The target is the nitrous oxide reductase accessory protein NosL from Bacteroidota.

Target sequence: MDTQHAAEAVTDKGKAYVFDAIECMIQFKAGHADKDFALLLINDYAEAGTLKDATQATYLISSQVPSPMGAFLSGFSNPQDAEKMRAAKGGDLYSWAEIEKKISTTK

Starting minibinder sequence: DIYELYDVVELVTKDINGVVKIKKNSFAIFIKKEDEDKIDEVAEKAKENGYEADVEPEKDGYWVIATPKHQ

Co-folded model of the target and the binder:
Amino acid sequence: MDTQHAAEAVTDKGKAYVFDAIECMIQFKAGHADKDFALLLINDYAEAGTLKDATQATYLISSQVPSPMGAFLSGFSNPQDAEKMRAAKGGDLYSWAEIEKKISTTK
Amino acid sequence: DIYELYDVVELVTKDINGVVKIKKNSFAIFIKKEDEDKIDEVAEKAKENGYEADVEPEKDGYWVIATPKHQ
Repeated sequence: MDTQHAAEAVTDKGKAYVFDAIECMIQFKAGHADKDFALLLINDYAEAGTLKDATQATYLISSQVPSPMGAFLSGFSNPQDAEKMRAAKGGDLYSWAEIEKKISTTK
Repeated sequence: DIYELYDVVELVTKDINGVVKIKKNSFAIFIKKEDEDKIDEVAEKAKENGYEADVEPEKDGYWVIATPKHQ
């Protein structure tokens, strides 16, 4: 299991869904608009093993940073870490609102 | 496709309040020991929707692991 790209969504009823990649959680959320999620969490790419609020993270799509589901998407709780990775590996940065929209409208 | 997988996950795990792990073309649900009487129903629902279902015992419960059927 690749912990650096792990994501978790928890409903307001307490049911937990664990994903191998952030884009999978976003797609799941988009397909289940009838559900209310109390928590949306991602692993910080720079500090694996700790889940952070997905809605407050900065996201990188970079062809040089592979992800388990093939979207090349990584999340960072610290925007400076995201910019360092973008500078080193190339790619583009997105806010949560931007990445959620991008993934949800791409099929 | 991925949305078909998510629909199957919801159908199969609807009545289980366990942890669901979702991968690209497969999923698994952890069923607590107190819900062990639901294992066969969960496995059968997965099989009815195009998945092979394997049950793996674990401490304090069971994983039902659904992978796509092979032709």

Every structure and binding outcome here is a computed prediction, and none comes from an experiment.

## K14E+G18V+V20M

With the starting design as the reference, what does K14E+G18V+V20M do to the binder's first strand and the loop before it? The variant is predicted to be severely damaging and has no reliable placement on NosL. Binder Lys14 and Gly18 only graze the target, whereas Val20 pairs its backbone with target Ala16 and Val18 and rests against Tyr17. No single substitution can be blamed.

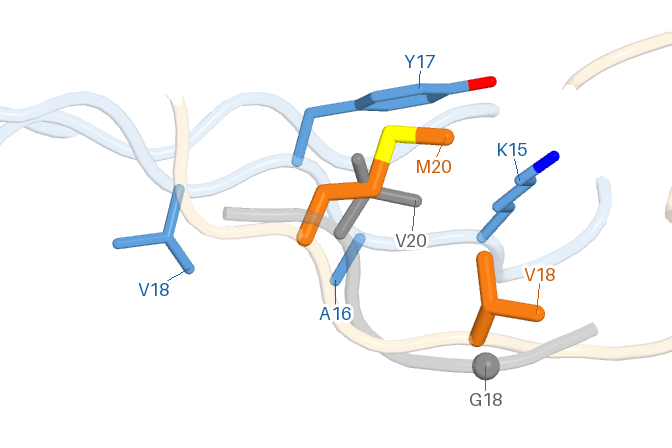
V20M and G18V laid onto the earlier pose, with old side chains gray, new ones orange, and target Lys15, Ala16, Tyr17 and Val18 blue. Dashes in these pictures mark polar contacts in a single prediction; a bond that most other predictions lack is treated as absent in the text.

## G18N

How does the loop take G18N? The substitution is predicted to be damaging. Binder Gly18 lightly brushes target Lys15 and Ala16, and with asparagine the binding mode becomes uncertain. Such faint contacts do not explain the loss.

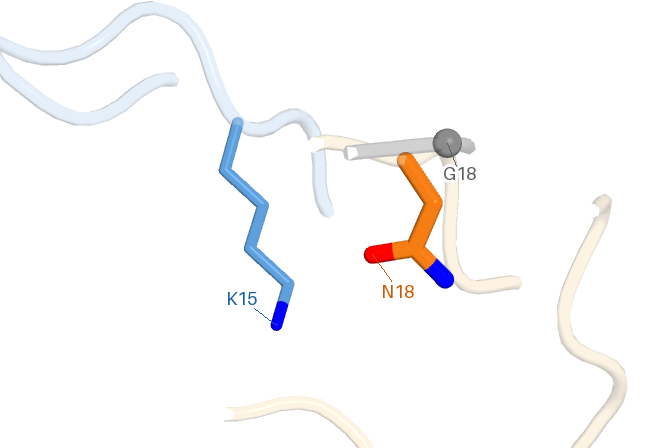
G18N beside target Lys15.

## V20L

What follows from V20L in the first strand? It is predicted to be severely damaging, leaving no dependable complex. Valine branches close to the backbone and favors strands, so the longer leucine may upset the pairing with target Ala16 and Val18 or crowd Tyr17.

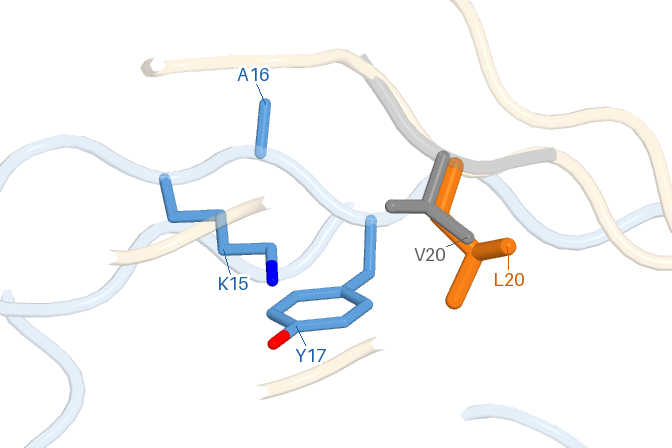
V20L laid onto the earlier pose, with target Lys15, Ala16 and Tyr17.

## V9I+V19W+K23L

How does V9I+V19W+K23L, spanning helix, strand and loop, fare? Heavy damage is predicted, and the binder's position becomes unclear. In the reference, binder Val9 skims target Tyr17, binder Val19 skims target Ala16 and Val18, and binder Lys23 just reaches target Asp20. Added bulk or lost charge could be responsible.

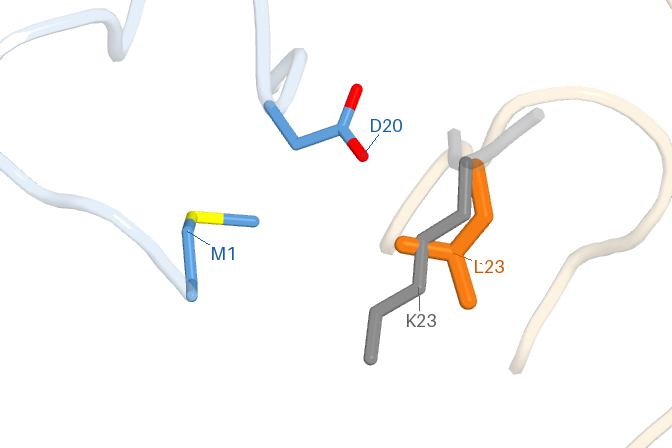
K23L with target Met1 and Asp20.

## Y6F

What happens when Y6F removes a hydroxyl from the first helix? This is predicted to be advantageous, and the variant becomes the reference. Binder Tyr6 hydrogen-bonds to the backbone of target Cys24 and lies against Gln27 and Phe28. Phenylalanine gives up that bond but contacts all three residues and target His32, while binder Ile2 gains contact with target Cys24. A purely nonpolar ring probably settles better against this target helix.

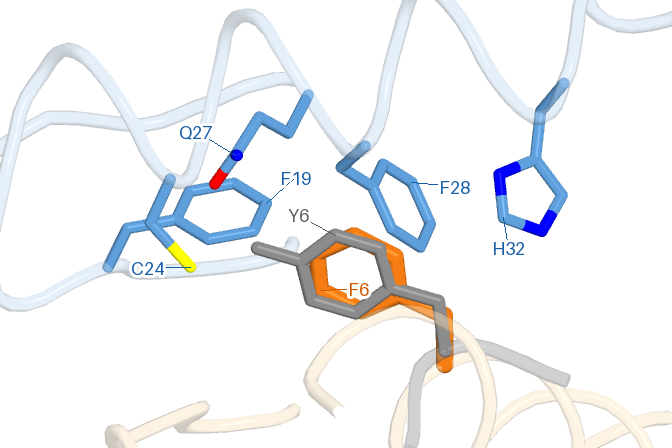
Y6F among target Phe19, Cys24, Gln27, Phe28 and His32.

## G18T

What does G18T bring to the loop? It is predicted to be advantageous and joins Y6F in the reference. Where glycine makes only glancing contact, binder Thr18 forms a backbone hydrogen bond with target Ala16. Binder Asn17 now leans on target Lys15 and bonds to its backbone and that of Lys13. In exchange, binder Ile16 loses its bond to target Lys15, and binder Ile22 leaves target Phe28. Since threonine bonds through its backbone, it may help by reshaping the loop.

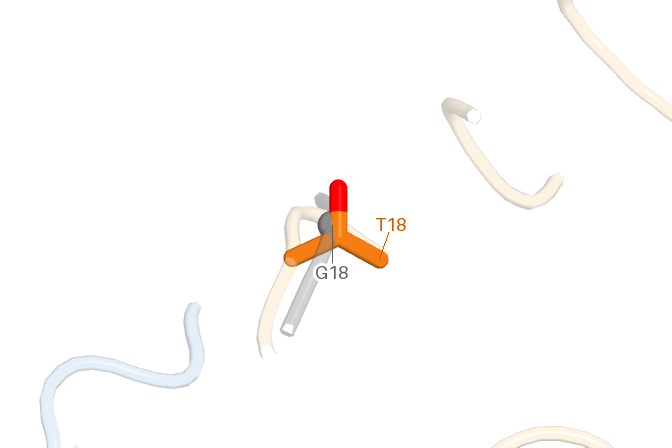
G18T, with no target residue near enough to draw.

## E10Q

What is the effect of neutralizing a helix charge with E10Q? The prediction is severe damage. Binder Glu10 contacts and hydrogen-bonds to target Tyr17 and forms a salt bridge with Lys35. Glutamine bonds to target Tyr17 and His32 but loses the bridge. Binder Ile22 also trades a backbone bond with target Asp20 for contact with Phe28. Neutral hydrogen bonds seem a poor replacement for the charge pair.

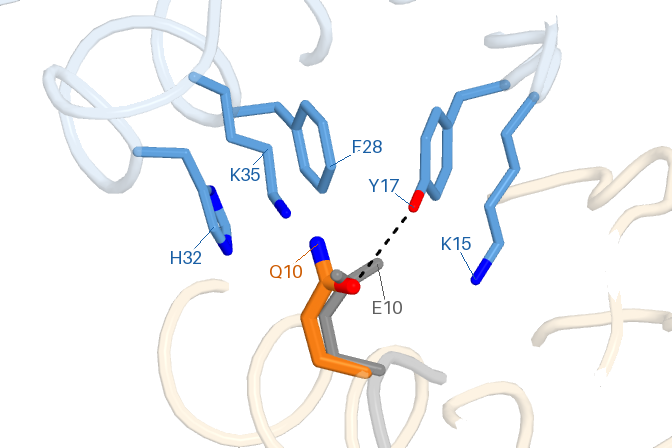
E10Q with target Lys15, Tyr17, Phe28, His32 and Lys35.

## E10L+I16T+I22L

Where does E10L+I16T+I22L lead? The combination is predicted to be highly damaging, with no trustworthy bound arrangement. It removes the carboxylate facing target Lys35, alters a loop residue near target Lys15, and replaces binder Ile22, which pairs with target Val18 and Asp20 and touches Phe19. Their separate effects are unresolved here.

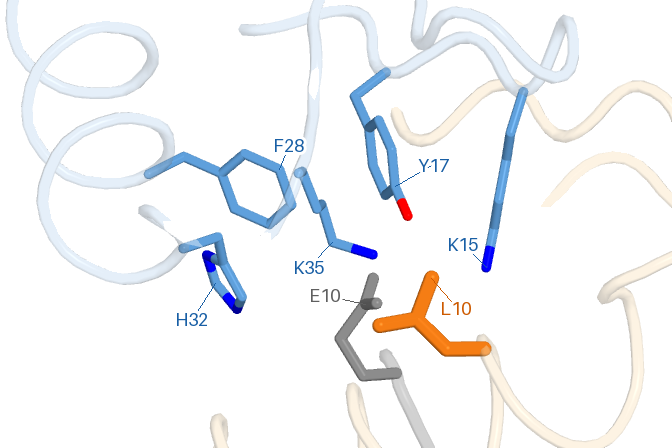
E10L laid onto the earlier pose, with target Lys15, Tyr17, Phe28, His32 and Lys35.

## I2T+E10G+K21R

How does the binder respond to I2T+E10G+K21R? The variant is predicted to be severely damaging and cannot be placed reliably. Binder Ile2 normally meets target Cys24, while binder Lys21 only grazes target Met1 and Val18. Glycine cannot keep the bridge to target Lys35 and may loosen the helix, though the other substitutions could contribute.

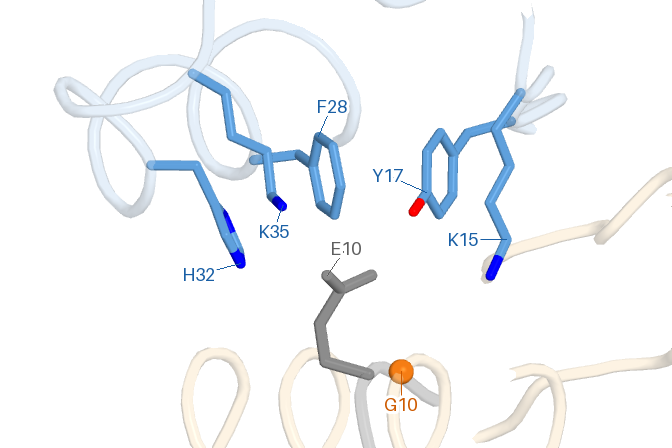
E10G with target Lys15, Tyr17, Phe28, His32 and Lys35.

## K23R

Does K23R, just after the first strand, make a difference? It is predicted to be tolerated, with essentially no change, so the reference stays. Lysine and arginine both lie against target Asp20, consistent with one long, positive side chain standing in for another.

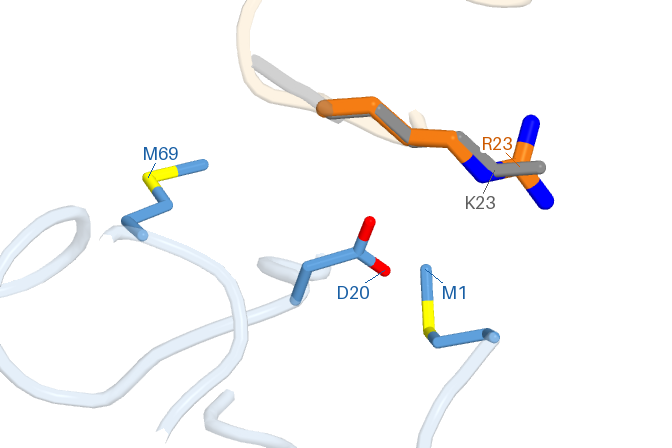
K23R with target Met1, Asp20 and Met69.

## D60N

What about removing a loop charge with D60N? The predicted effect is neutral, and the substitution is not kept. Neither aspartate nor asparagine makes lasting contact with NosL, which probably explains the indifference.

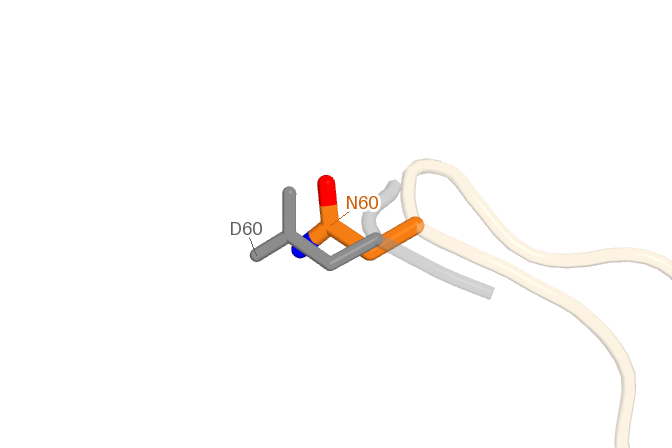
D60N, with no target residue within drawing range.

## V9M

How does V9M sit in the first helix? It is predicted to be very damaging, leaving the complex ill defined. Binder Val9 hardly reaches target Tyr17, so lost contact explains little. There may be no room for a larger residue, which would also fit the earlier variant containing V9I.

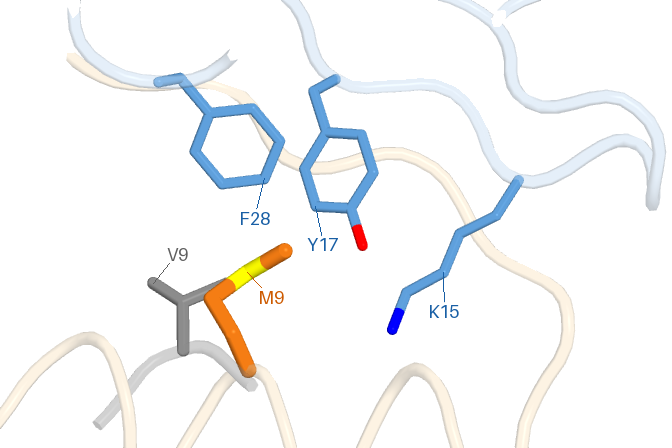
V9M laid onto the earlier pose, with target Lys15, Tyr17 and Phe28.

## E10L

What does E10L do on its own? Severe damage is predicted, and no clear binding mode emerges. Leucine could in principle cover target Tyr17, but it can neither hydrogen-bond to that side chain nor pair with target Lys35 as glutamate does.

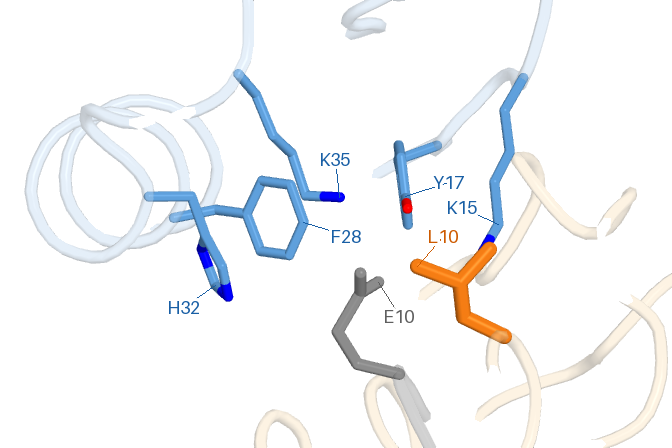
E10L alone on the earlier pose, with target Lys15, Tyr17, Phe28, His32 and Lys35.

## E10V

And the smaller side chain of E10V? This too is predicted to be severely damaging, with the binder's placement uncertain. Like every replacement so far for binder Glu10, valine lacks a negative charge, pointing to the bridge with target Lys35 as the shared loss.

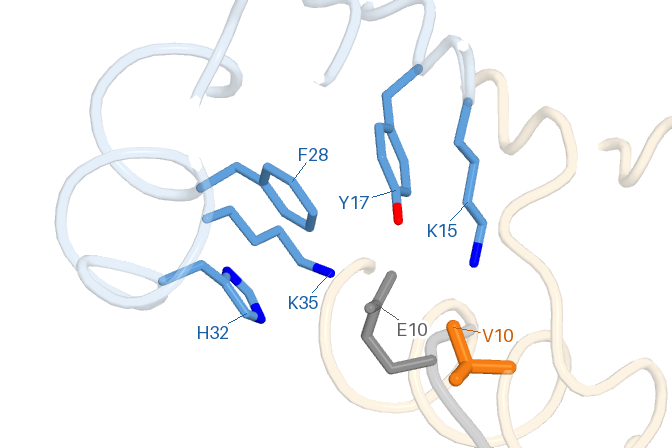
E10V laid onto the earlier pose, with target Lys15, Tyr17, Phe28, His32 and Lys35.

## T18Y

What comes of putting a ring in the loop with T18Y? The substitution is predicted to be damaging. The backbone bond to target Ala16 disappears, and tyrosine merely brushes target Lys15 and Ala16. This supports the idea that threonine favors a loop shape suited to pairing.

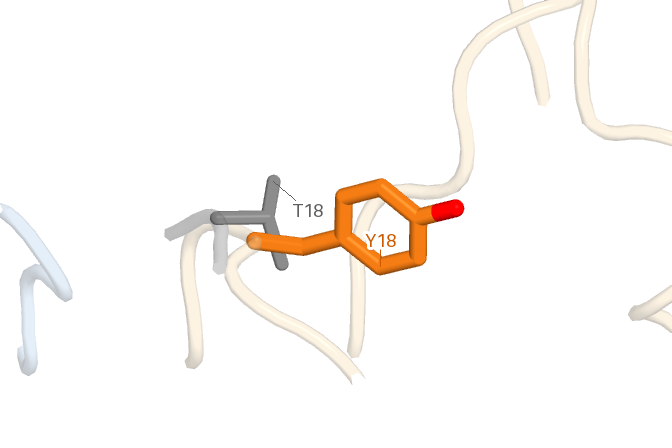
T18Y, with no target residue close enough to show.

## E10R+N17A+K23R

How does E10R+N17A+K23R compare with the reference? It is predicted to be strongly damaging. Binder Arg10 bonds to target His32, abandoning Tyr17 and Lys35, and binder Ala17 loses asparagine's hold on target Lys13 and Lys15. Binder Arg23 gains a salt bridge to target Asp20, while binder Ile22 swaps its bond to that residue for contact with target Phe28. The new contacts apparently cannot offset the losses.

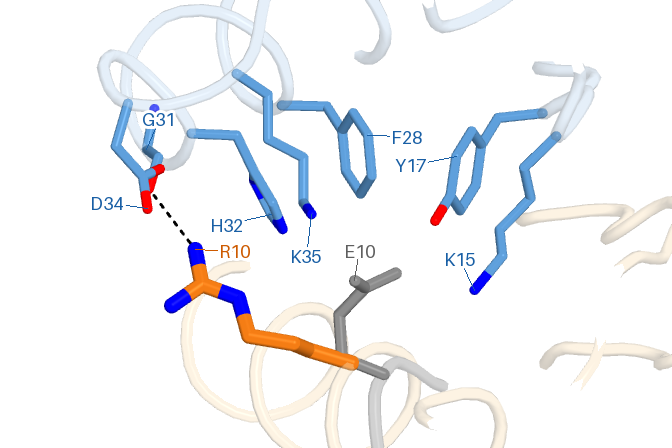
E10R with target Lys15, Tyr17, Phe28, Gly31, His32, Asp34 and Lys35.

## T13S+K23R+A43V

What results from T13S+K23R+A43V, which involves two helices and a loop? The variant is predicted to be advantageous, and all three substitutions enter the reference. Binder Ser13 keeps threonine's hydrogen bonds to target Lys15, binder Arg23 eases away from target Asp20, and binder position 43 stays off the interface. Binder Ile16 and Ile22 regain target Lys15 and Phe28, respectively, while binder Asn17 and Ile22 lose their bonds to the backbones of target Lys15 and Asp20. These exchanges do not clearly explain the gain or single out a substitution.

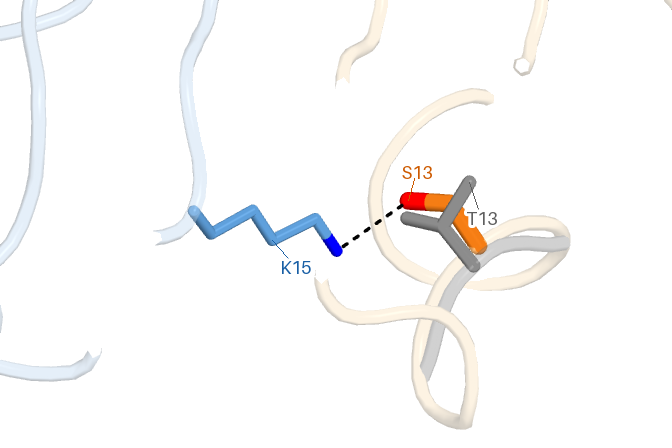
T13S beside target Lys15.

## L11E

Does adding a charge to the first helix with L11E matter? It is predicted to be tolerated without benefit, and the reference is unchanged. Although next to binder Glu10, this position makes no persistent target contact as either residue.

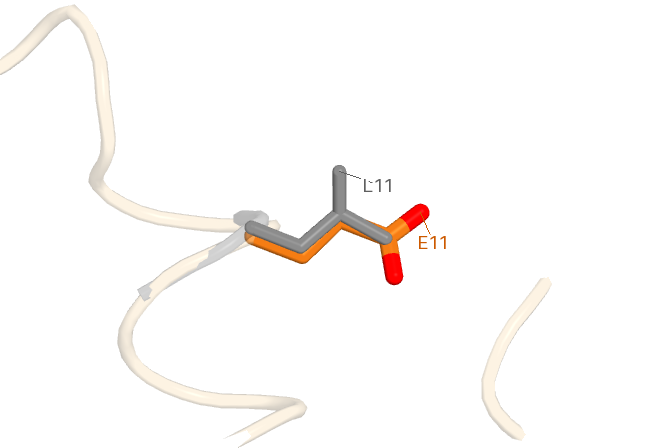
L11E, with no target residue near enough to appear.

## I16V

What does trimming the loop's isoleucine with I16V do? The substitution is predicted to be damaging. Binder Ile16 hydrogen-bonds through its backbone to target Lys15, which valine only grazes. The shorter side chain may let the loop shift out of position.

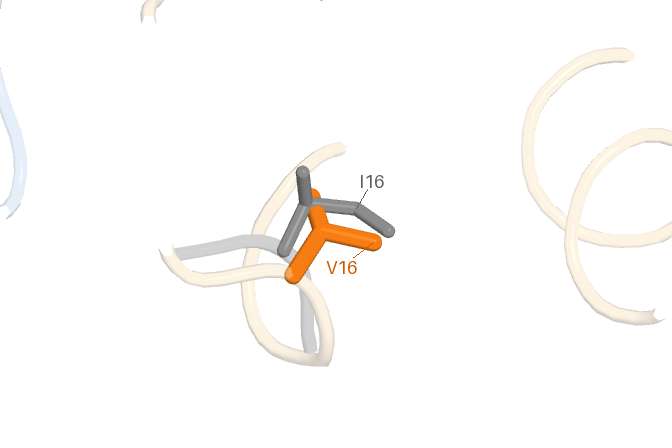
I16V, with no target residue close enough to draw.

## What NosL wants from a binder

The best design carries Y6F+T13S+G18T+K23R+A43V. It is predicted to be far better than the start, with a confidently modelled interface.

Final sequence: DIYELFDVVELVSKDINTVVKIRKNSFAIFIKKEDEDKIDEVVEKAKENGYEADVEPEKDGYWVIATPKHQ

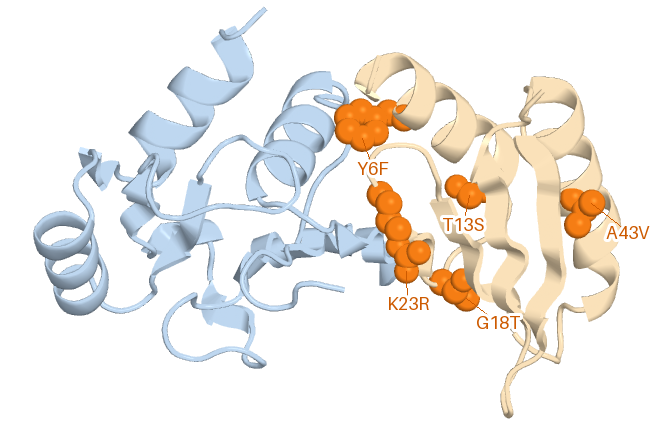
The final complex, with the target pale blue, the binder pale orange and side chains that differ from the start as orange spheres.

The predictions favor a binder strand whose Val20 and Ile22 pair with the backbone of target Ala16 and Val18, laying branched nonpolar side chains against target Tyr17, Phe19 and Phe28. On the binder's first helix, they favor phenylalanine at position 6, joined by Ile2 and Tyr3 against the target helix, and glutamate at position 10 to engage target Tyr17 and Lys35. Between helix and strand, a small hydroxyl residue at binder position 13, followed by Ile16, Asn17 and Thr18, supplies hydrogen bonds to target Lys13, Lys15 and Ala16.

The predictions disfavor replacing binder Glu10, lengthening Val9 or Val20, shortening Ile16, or putting asparagine or tyrosine at position 18. They leave room for charge changes away from the interface, as at binder positions 11 and 60.